The target is a thioesterase.

Target sequence: MSKQELVFEDYLFVFETVMCVRHTEIDLGQHVTIESLTALLSEARLRFLHAKGIKGINSDNQGLIIDTLQLVILSRIRVCEELLFEVGVEPIYDNGGSIVIKITRMHTGEVVAKARQHFRNYDFNLNKVIKHDNTTKEALYPHLFRL

Starting minibinder sequence: GKVDKDKAKTELFAELDKEGKIAINEMTLSLGGKEETLSFKFPSDGIDVEEVLKKYAPVLREFQDKFLANN

Here is the predicted structure of the unmutated complex.
């Protein structure tokens, strides 16, 4: 994965969710820990996927796994902050794709973090990466082509 | 002048190595014109990068704490 700056076109962000930072998600200095922020990113991603009809591991024991995270934290995040998570998906390919997330401080509009999470479709019975089925492809087809 | 530690920038890259299940992590911290990078390869028996990051979070936190204390 490239370490180039995360620059996302605004049209990618088609889903929003809001989360408040909790006391279990901070260090002693009252700031969100890196492990807690990655968990919040995963929650935002899972809410987006759920809205698209992708509800975790299916009956064939297949699901999406994250094999790469690129995260930029532009400003540290404190306890009890309200954060807007804007979520999108870049054009997918046969067995994977990338979820993109921009995090904004609700009260100020400040962008505090950006992330790209690279996913693969995975078969937990075969222990290998597999191609997306047609349902997944249709669910993750970019919104611009559905207009 | 004195810099606001809340404006410290963190760049984290984490990737699972398909062949060896080795997590490759790189974390760069920047504040007030100063920059430091931690690079580390972690043994991994997981298939998801979030699990690896949770396991090694104390290492990342120690690096962050030292960087902020020195600046």
């Amino acid at each position: 994965m490239s370490k180039q700056e995360l620059v996302f076109e605004d049209y990618l962000f088609v889903f929003e969710t809001v989360m408040c930072v909790r006391h279990t998600e901070i260090d002693l200095g009252q700031h969100v820990t890196i492990e807690s922020l990655t968990a919040l990113l995963s929650e935002a991603r899972l809410r987006f996927l759920h809205a698209k009809g992708i509800k975790g591991i299916n009956s064939d024991n297949q699901g999406l796994i994250i094999d790469t995270l690129q995260l930029v934290i532009l400003s540290r995040i404190r306890v009890c902050e309200e954060l807007l998570f804007e979520v999108g998906v870049e054009p997918i390919y046969d067995n994977g794709g990338s979820i993109v997330i921009k995090i904004t401080r609700m009260h100020t509009g400040e962008v505090v973090a950006k992330a790209r999470q690279h996913f693969r479709n995975y078969d937990f019975n075969l222990n290998k990466v597999i191609k997306h089925d047609n349902t997944t492809k249709e669910a993750l087809y970019p919104h611009l082509f559905r207009l | 002048g004195k810099v606001d530690k809340d404006k410290a920038k963190t760049e984290l890259f984490a990737e699972l190595d398909k062949e060896g299940k080795i997590a490759i992590n790189e974390m760069t911290l920047s504040l007030g014109g100063k920059e430091e990078t931690l690079s580390f390869k972690f043994p991994s028996d997981g298939i998801d990068v979030e699990e690896v990051l949770k396991k090694y979070a104390p290492v990342l936190r120690e690096f962050q704490d030292k960087f902020l204390a020195n600046n």

All structures and binding outcomes here are computational estimates, and none has been measured.

## Round 1: E26D+E50R

With E26D+E50R, predicted binding to the target gets far worse. In the parent, here the starting design, E26 on the second strand forms a salt bridge with target K3, and E50 on the helix hydrogen-bonds to target S42. The variant cannot be placed reliably on the target, so its contacts are unknown and neither substitution can be blamed alone. The parent stays.

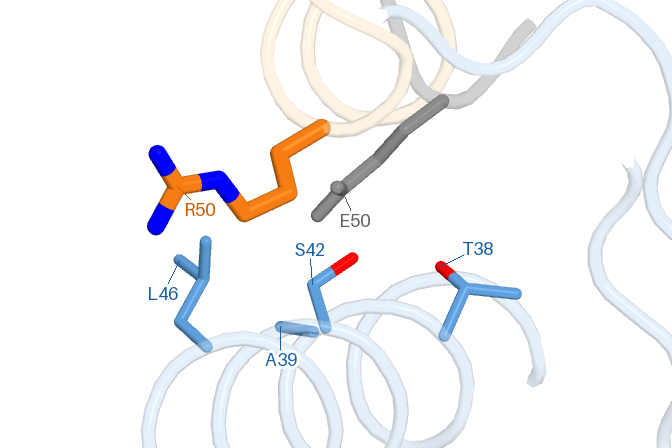
E50R, with the old side chain in gray, the new one in orange, and target T38, A39, S42 and L46 in blue. Dashes in these pictures mark polar contacts in a single prediction; the text goes by what most predictions agree on, which may be fewer bonds.

## Round 2: E50D

The binder is changed by E50D, and a large impairment of binding is predicted. The shorter acid still hydrogen-bonds to target S42 and adds a salt bridge with target R45, but the binder sits in a different pose. Glutamate's extra length may be what lets it reach S42 from the original placement. E50 is retained.

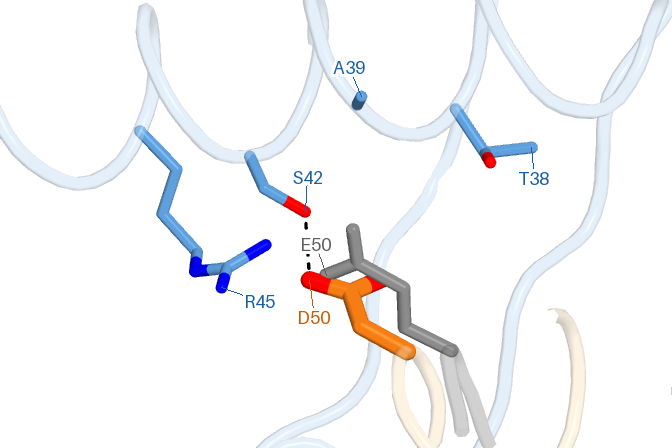
E50D beside target T38, A39, S42 and R45.

## Round 3: K18Y

The K18Y variant's modelled grip on the target is about as tight as before. Binder K18, in a loop, has no stable partner, whereas the tyrosine rests against target I65 and D67. The added contact brings no evident benefit, and the substitution is not kept.

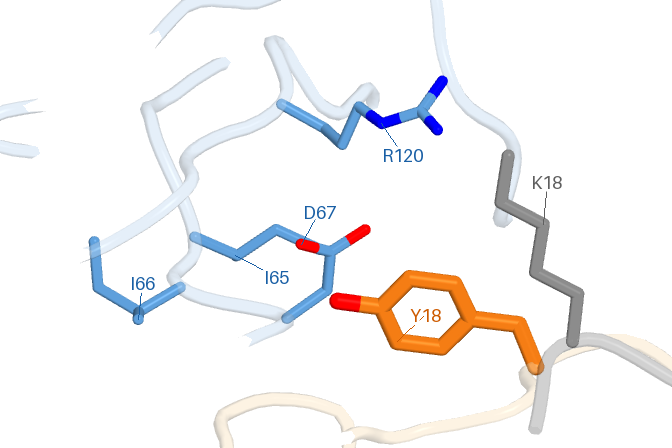
K18Y with target I65, I66, D67 and R120.

## Round 4: A14V

Predicted binding verdict for A14V: improved. Position 14 lies in the binder's first strand, which pairs with a target strand, and both alanine and valine make a backbone hydrogen bond with target L69. The new packing appears elsewhere, between binder L16 and target D67 and between binder V49 and target T68 and L69. Valine's β-branched side chain favors strands, so it may steady the pairing. A14V becomes the parent.

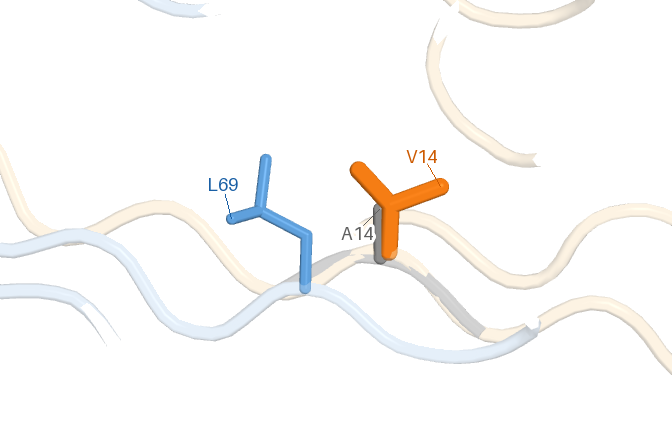
A14V next to target L69.

## Round 5: K18I+A57F

Should K18I+A57F be adopted, the target is expected to be held about equally tightly. Binder loop position 18 trades a glancing contact with target V129 for similarly faint ones with I65 and D67. On the binder helix, A57 meets only target E35, while F57 also covers I34 and T38. Binder D6 gains a backbone hydrogen bond to target S75, and binder E50 loses its packing against target A39. Neither substitution is carried forward from this round.

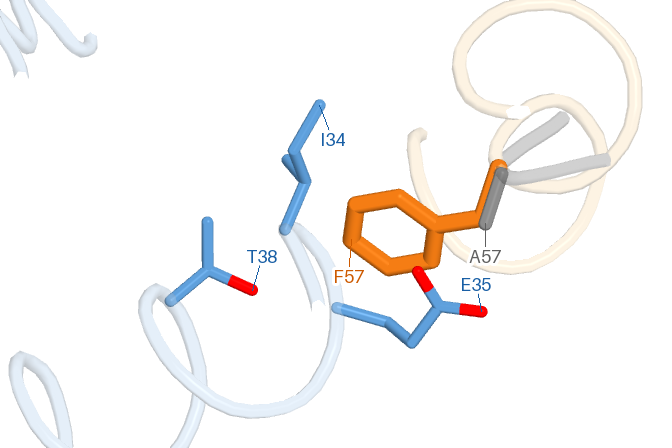
A57F with target I34, E35 and T38.

## Round 6: V49F

When it comes to V49F, computed binding gets worse. V49, on the binder helix, makes a backbone hydrogen bond with target I66 and nestles against I66, D67, T68 and L69. Phenylalanine keeps only the packing with I66 and L69. Its binder neighbors also suffer: D48 loses its hydrogen bond to the target I66 backbone, and E50 loses contact with target A39. The ring is probably too bulky to let this segment sit close. V49 stays.

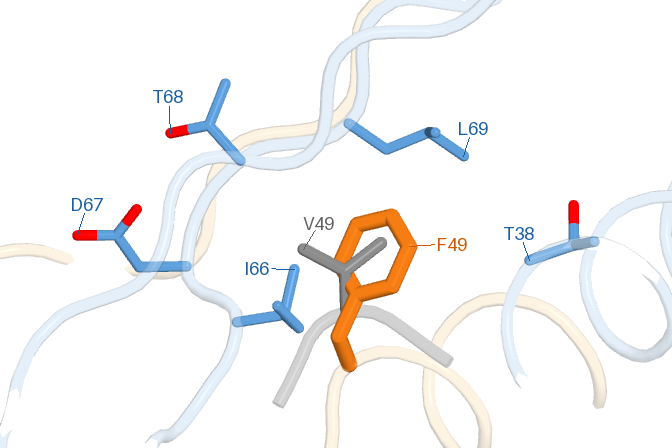
V49F among target T38, I66, D67, T68 and L69.

## Round 7: V14A+L68R

The binder receives V14A+L68R, and what follows is a severe predicted loss of binding. In the parent, strand residue V14 pairs with target L69, and helix residue L68 just grazes target R76. The variant has no dependable pose. Since the starting design docks with A14, the reversion seems an incomplete explanation, and repulsion between the new arginine and target R76 may contribute. Both substitutions are dropped.

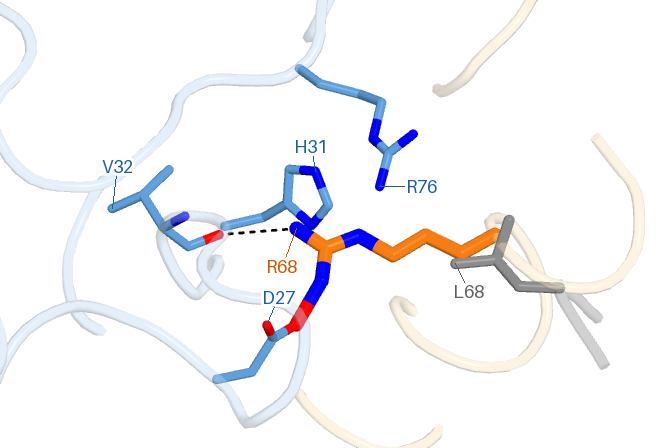
L68R with target D27, H31, V32 and R76.

## Round 8: G20N+A57F

The predicted grip of G20N+A57F is much the same as the parent's. Binder loop position 20 makes no lasting contact as either glycine or asparagine. F57 again extends the helix's contact from target E35 to I34 and T38, but packing is lost between binder L12 and target L71 and between binder E50 and target A39. These gains and losses may offset each other. The parent remains A14V.

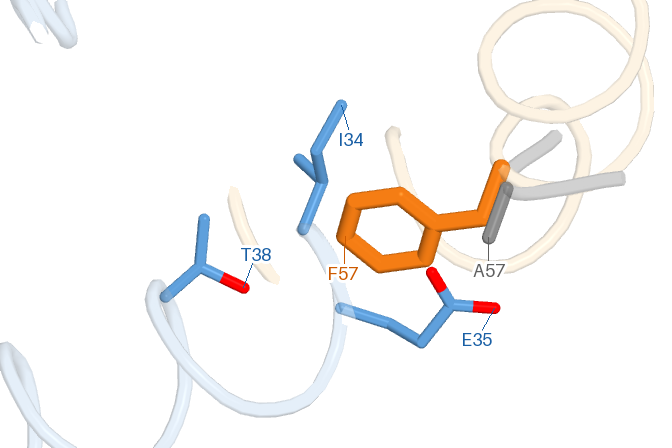
A57F alongside target I34, E35 and T38.

## Round 9: E15R

For E15R, the computed binding verdict is steady. E15, on the binder's first strand, lies against target M1 and hydrogen-bonds to its backbone. Arginine gives up both contacts and leans on target T68 instead. The exchange appears roughly even, and E15 is kept.

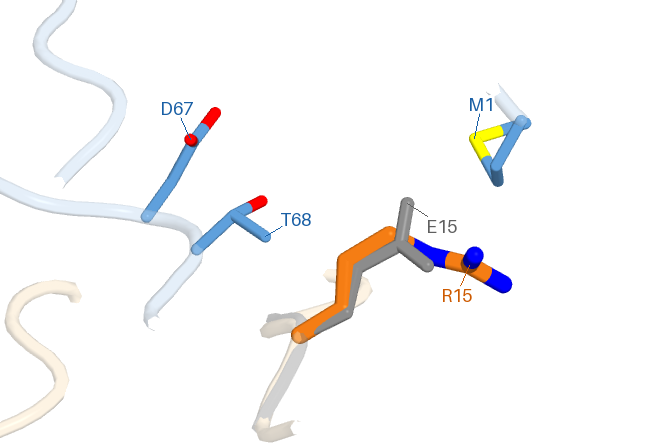
E15R with target M1, D67 and T68.

## Round 10: K18I+I47V

With K18I+I47V in place, the target is predicted to be held more tightly. Binder loop residue V47 sits against target I65, Y122 and F124, just as isoleucine does. Position 18 shifts from brushing target V129 to brushing I65, D67 and Y122. These contacts do not clearly explain the gain. The two side chains may fit this hydrophobic patch better together, but neither substitution is tested alone. Both join A14V in the parent.

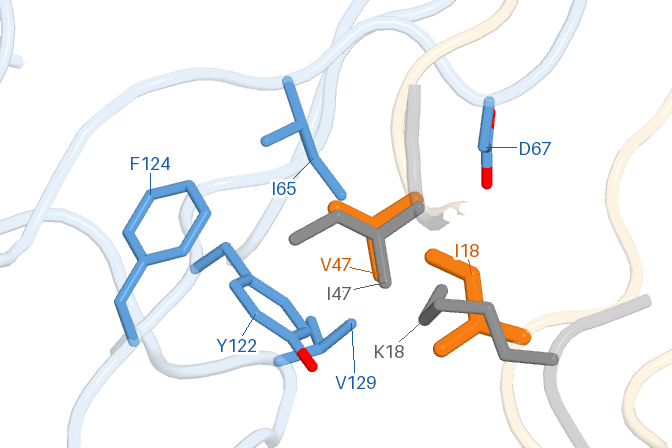
K18I+I47V with target I65, D67, Y122, F124 and V129.

## Round 11: K9V+L16K

As for K9V+L16K, modelled binding gets much worse. Both positions lie in the binder's first strand. K9 lies across target V72 and L74, which the shorter valine hardly reaches, while K16 keeps leucine's backbone hydrogen bond and packing with target D67. Binder I18 gains contact with D67, but binder V47 leaves target Y122, and binder D48 and V49 lose their hydrogen bonds to target I66. The damage cannot be assigned to one substitution, and neither is kept.

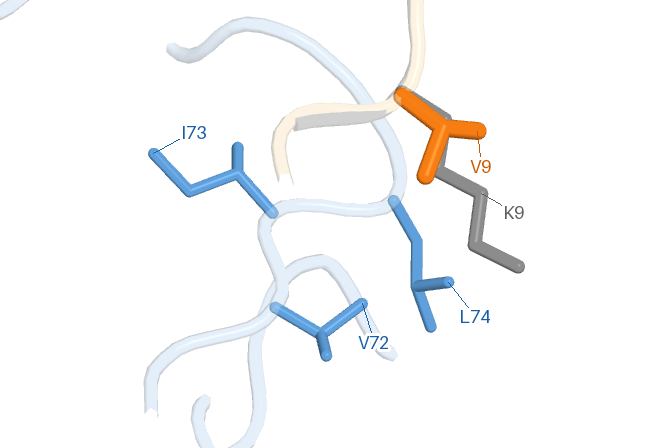
K9V beside target V72, I73 and L74.

## Round 12: L12M+E50K

The binder is altered by L12M+E50K, and the expected result is strongly impaired binding. On the first strand, M12 preserves leucine's backbone bond and packing with target L71 and also reaches I34. On the helix, K50 still touches target T38 and A39 but lacks the hydrogen bond to S42.

Binder K7, E15 and I18 gain contacts, while binder D48 loses its bond to target I66 and binder L53 leaves target E35. Given round 2, losing E50 is a plausible cause, though methionine may share the blame. The parent stands.

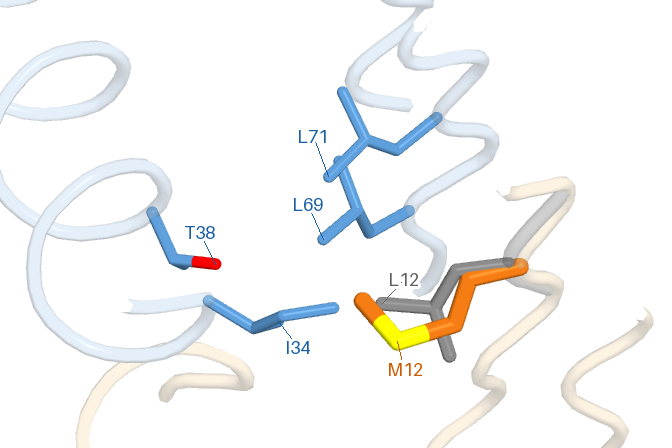
L12M with target I34, T38, L69 and L71.

## Round 13: L16A

The L16A variant's computed grip is far looser than before. Alanine keeps the strand's backbone bond and packing with target D67, and binder K7 and I18 gain contacts. However, binder V47 comes away from target I65 and Y122, and binder D48 loses its bond to target I66. Leucine's bulk may therefore help position the loop that carries V47 and D48. L16 stays.

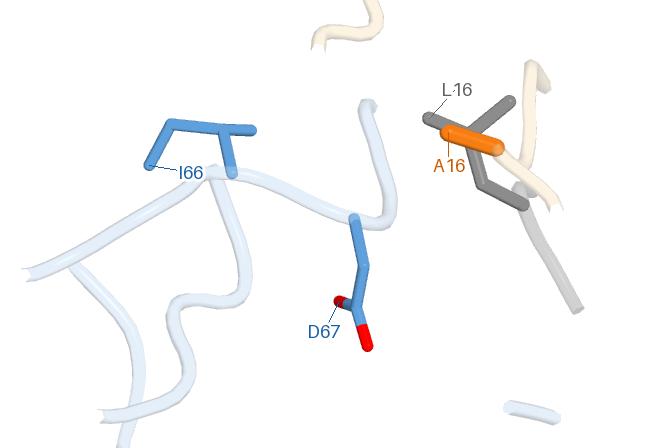
L16A next to target I66 and D67.

## Round 14: L16K+I18A

Predicted binding verdict for L16K+I18A: greatly worsened. Binder K16 holds the backbone bond to target D67 but no longer packs against it, and A18 loses isoleucine's light contacts with target I65, D67 and Y122. Binder L53 switches from target E35 to T38. Removing hydrophobic bulk from this corner may be the cause, although the two effects are not separated. The parent is unchanged.

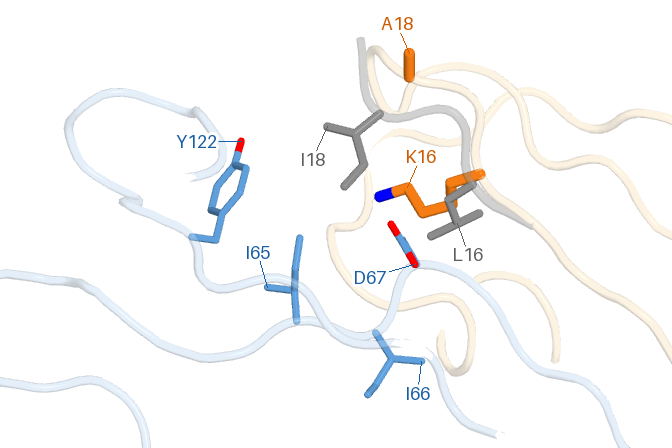
L16K+I18A with target I65, I66, D67 and Y122.

## Round 15: L16F

Should L16F be adopted, the target is expected to be held far more weakly. Phenylalanine retains the backbone bond to target D67 but loses the packing. Binder I18 and L53 pick up contacts, yet V47 again parts from target I65 and Y122, and binder D48 from target I66. A larger side chain thus disturbs the same loop as a smaller one, which suggests that leucine's particular shape matters. The substitution is rejected.

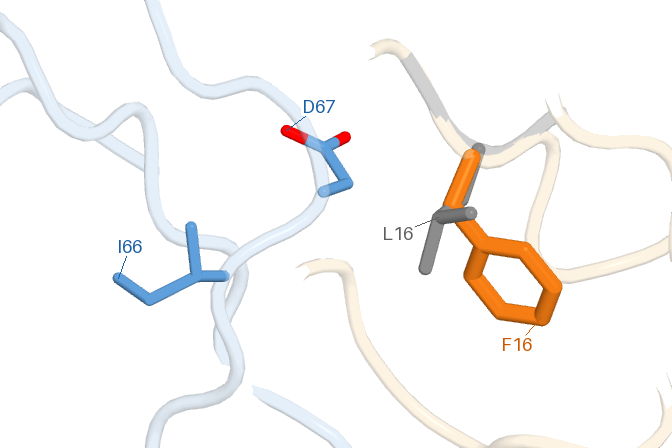
L16F beside target I66 and D67.

## Round 16: V47M

When it comes to V47M, predicted binding gets worse. Binder V47 rests on target I65, Y122 and F124, whereas methionine finds no consistent contact. Binder D48 and V49 lose their hydrogen bonds to target I66, and V49 also leaves target D67, although binder I18 and L53 gain some packing. A long, flexible side chain probably seats this loop less well than β-branched valine or isoleucine. V47 stays.

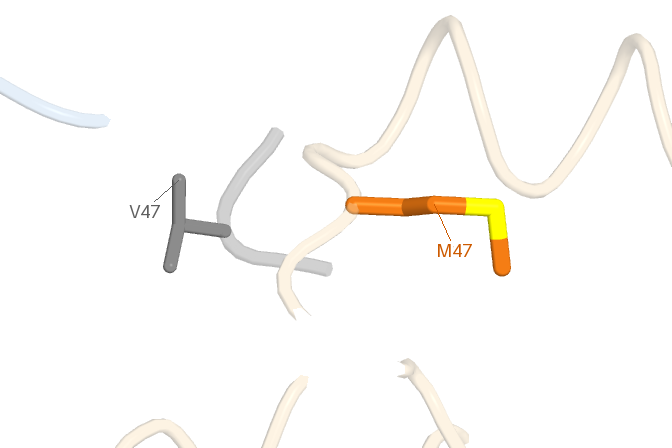
V47M, with the old binder laid onto the new pose and no target residue near enough to be drawn.

## Final design

The best design is the round 10 variant, A14V+K18I+I47V, which is predicted to bind far better than the start.

Final sequence: GKVDKDKAKTELFVELDIEGKIAINEMTLSLGGKEETLSFKFPSDGVDVEEVLKKYAPVLREFQDKFLANN

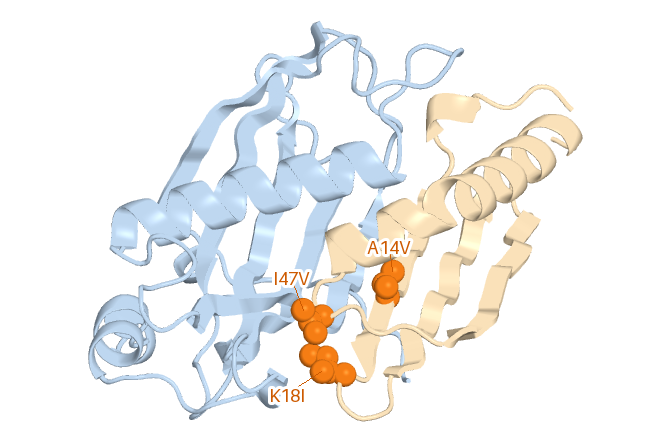
The final complex, with the target in pale blue, the binder in pale orange, and the side chains changed by A14V+K18I+I47V as orange spheres.

## What this target wants

The predictions favor a binder strand that pairs with the target's own, through backbone bonds from binder T10, L12, V14 and L16 to target I73, L71, L69 and D67, respectively. Valine is preferred over alanine at 14. Leucine is preferred at 16, where alanine, phenylalanine and both pairs containing lysine fare much worse.

They also favor a closely seated segment from binder position 47 to 50. This means a compact, branched hydrophobic residue at 47 against target I65, Y122 and F124, best as valine together with binder I18. Binder D48 and V49 hydrogen-bond to the target I66 backbone, and glutamate at 50 reaches target S42. The final model also has salt bridges from binder D6 to target R76 and R78, K7 to target E110, E26 to target K3, and R61 to target E35, though none is tested alone.

The predictions argue against methionine at binder position 47, a bulky ring at 49, a shorter acid at 50 and, less certainly, positive charge at 50 or 68. Extra aromatic contact at 18 or 57 brings no evident gain. New contacts are best pursued only while the strand pairing and the bonds to target I66 stay intact.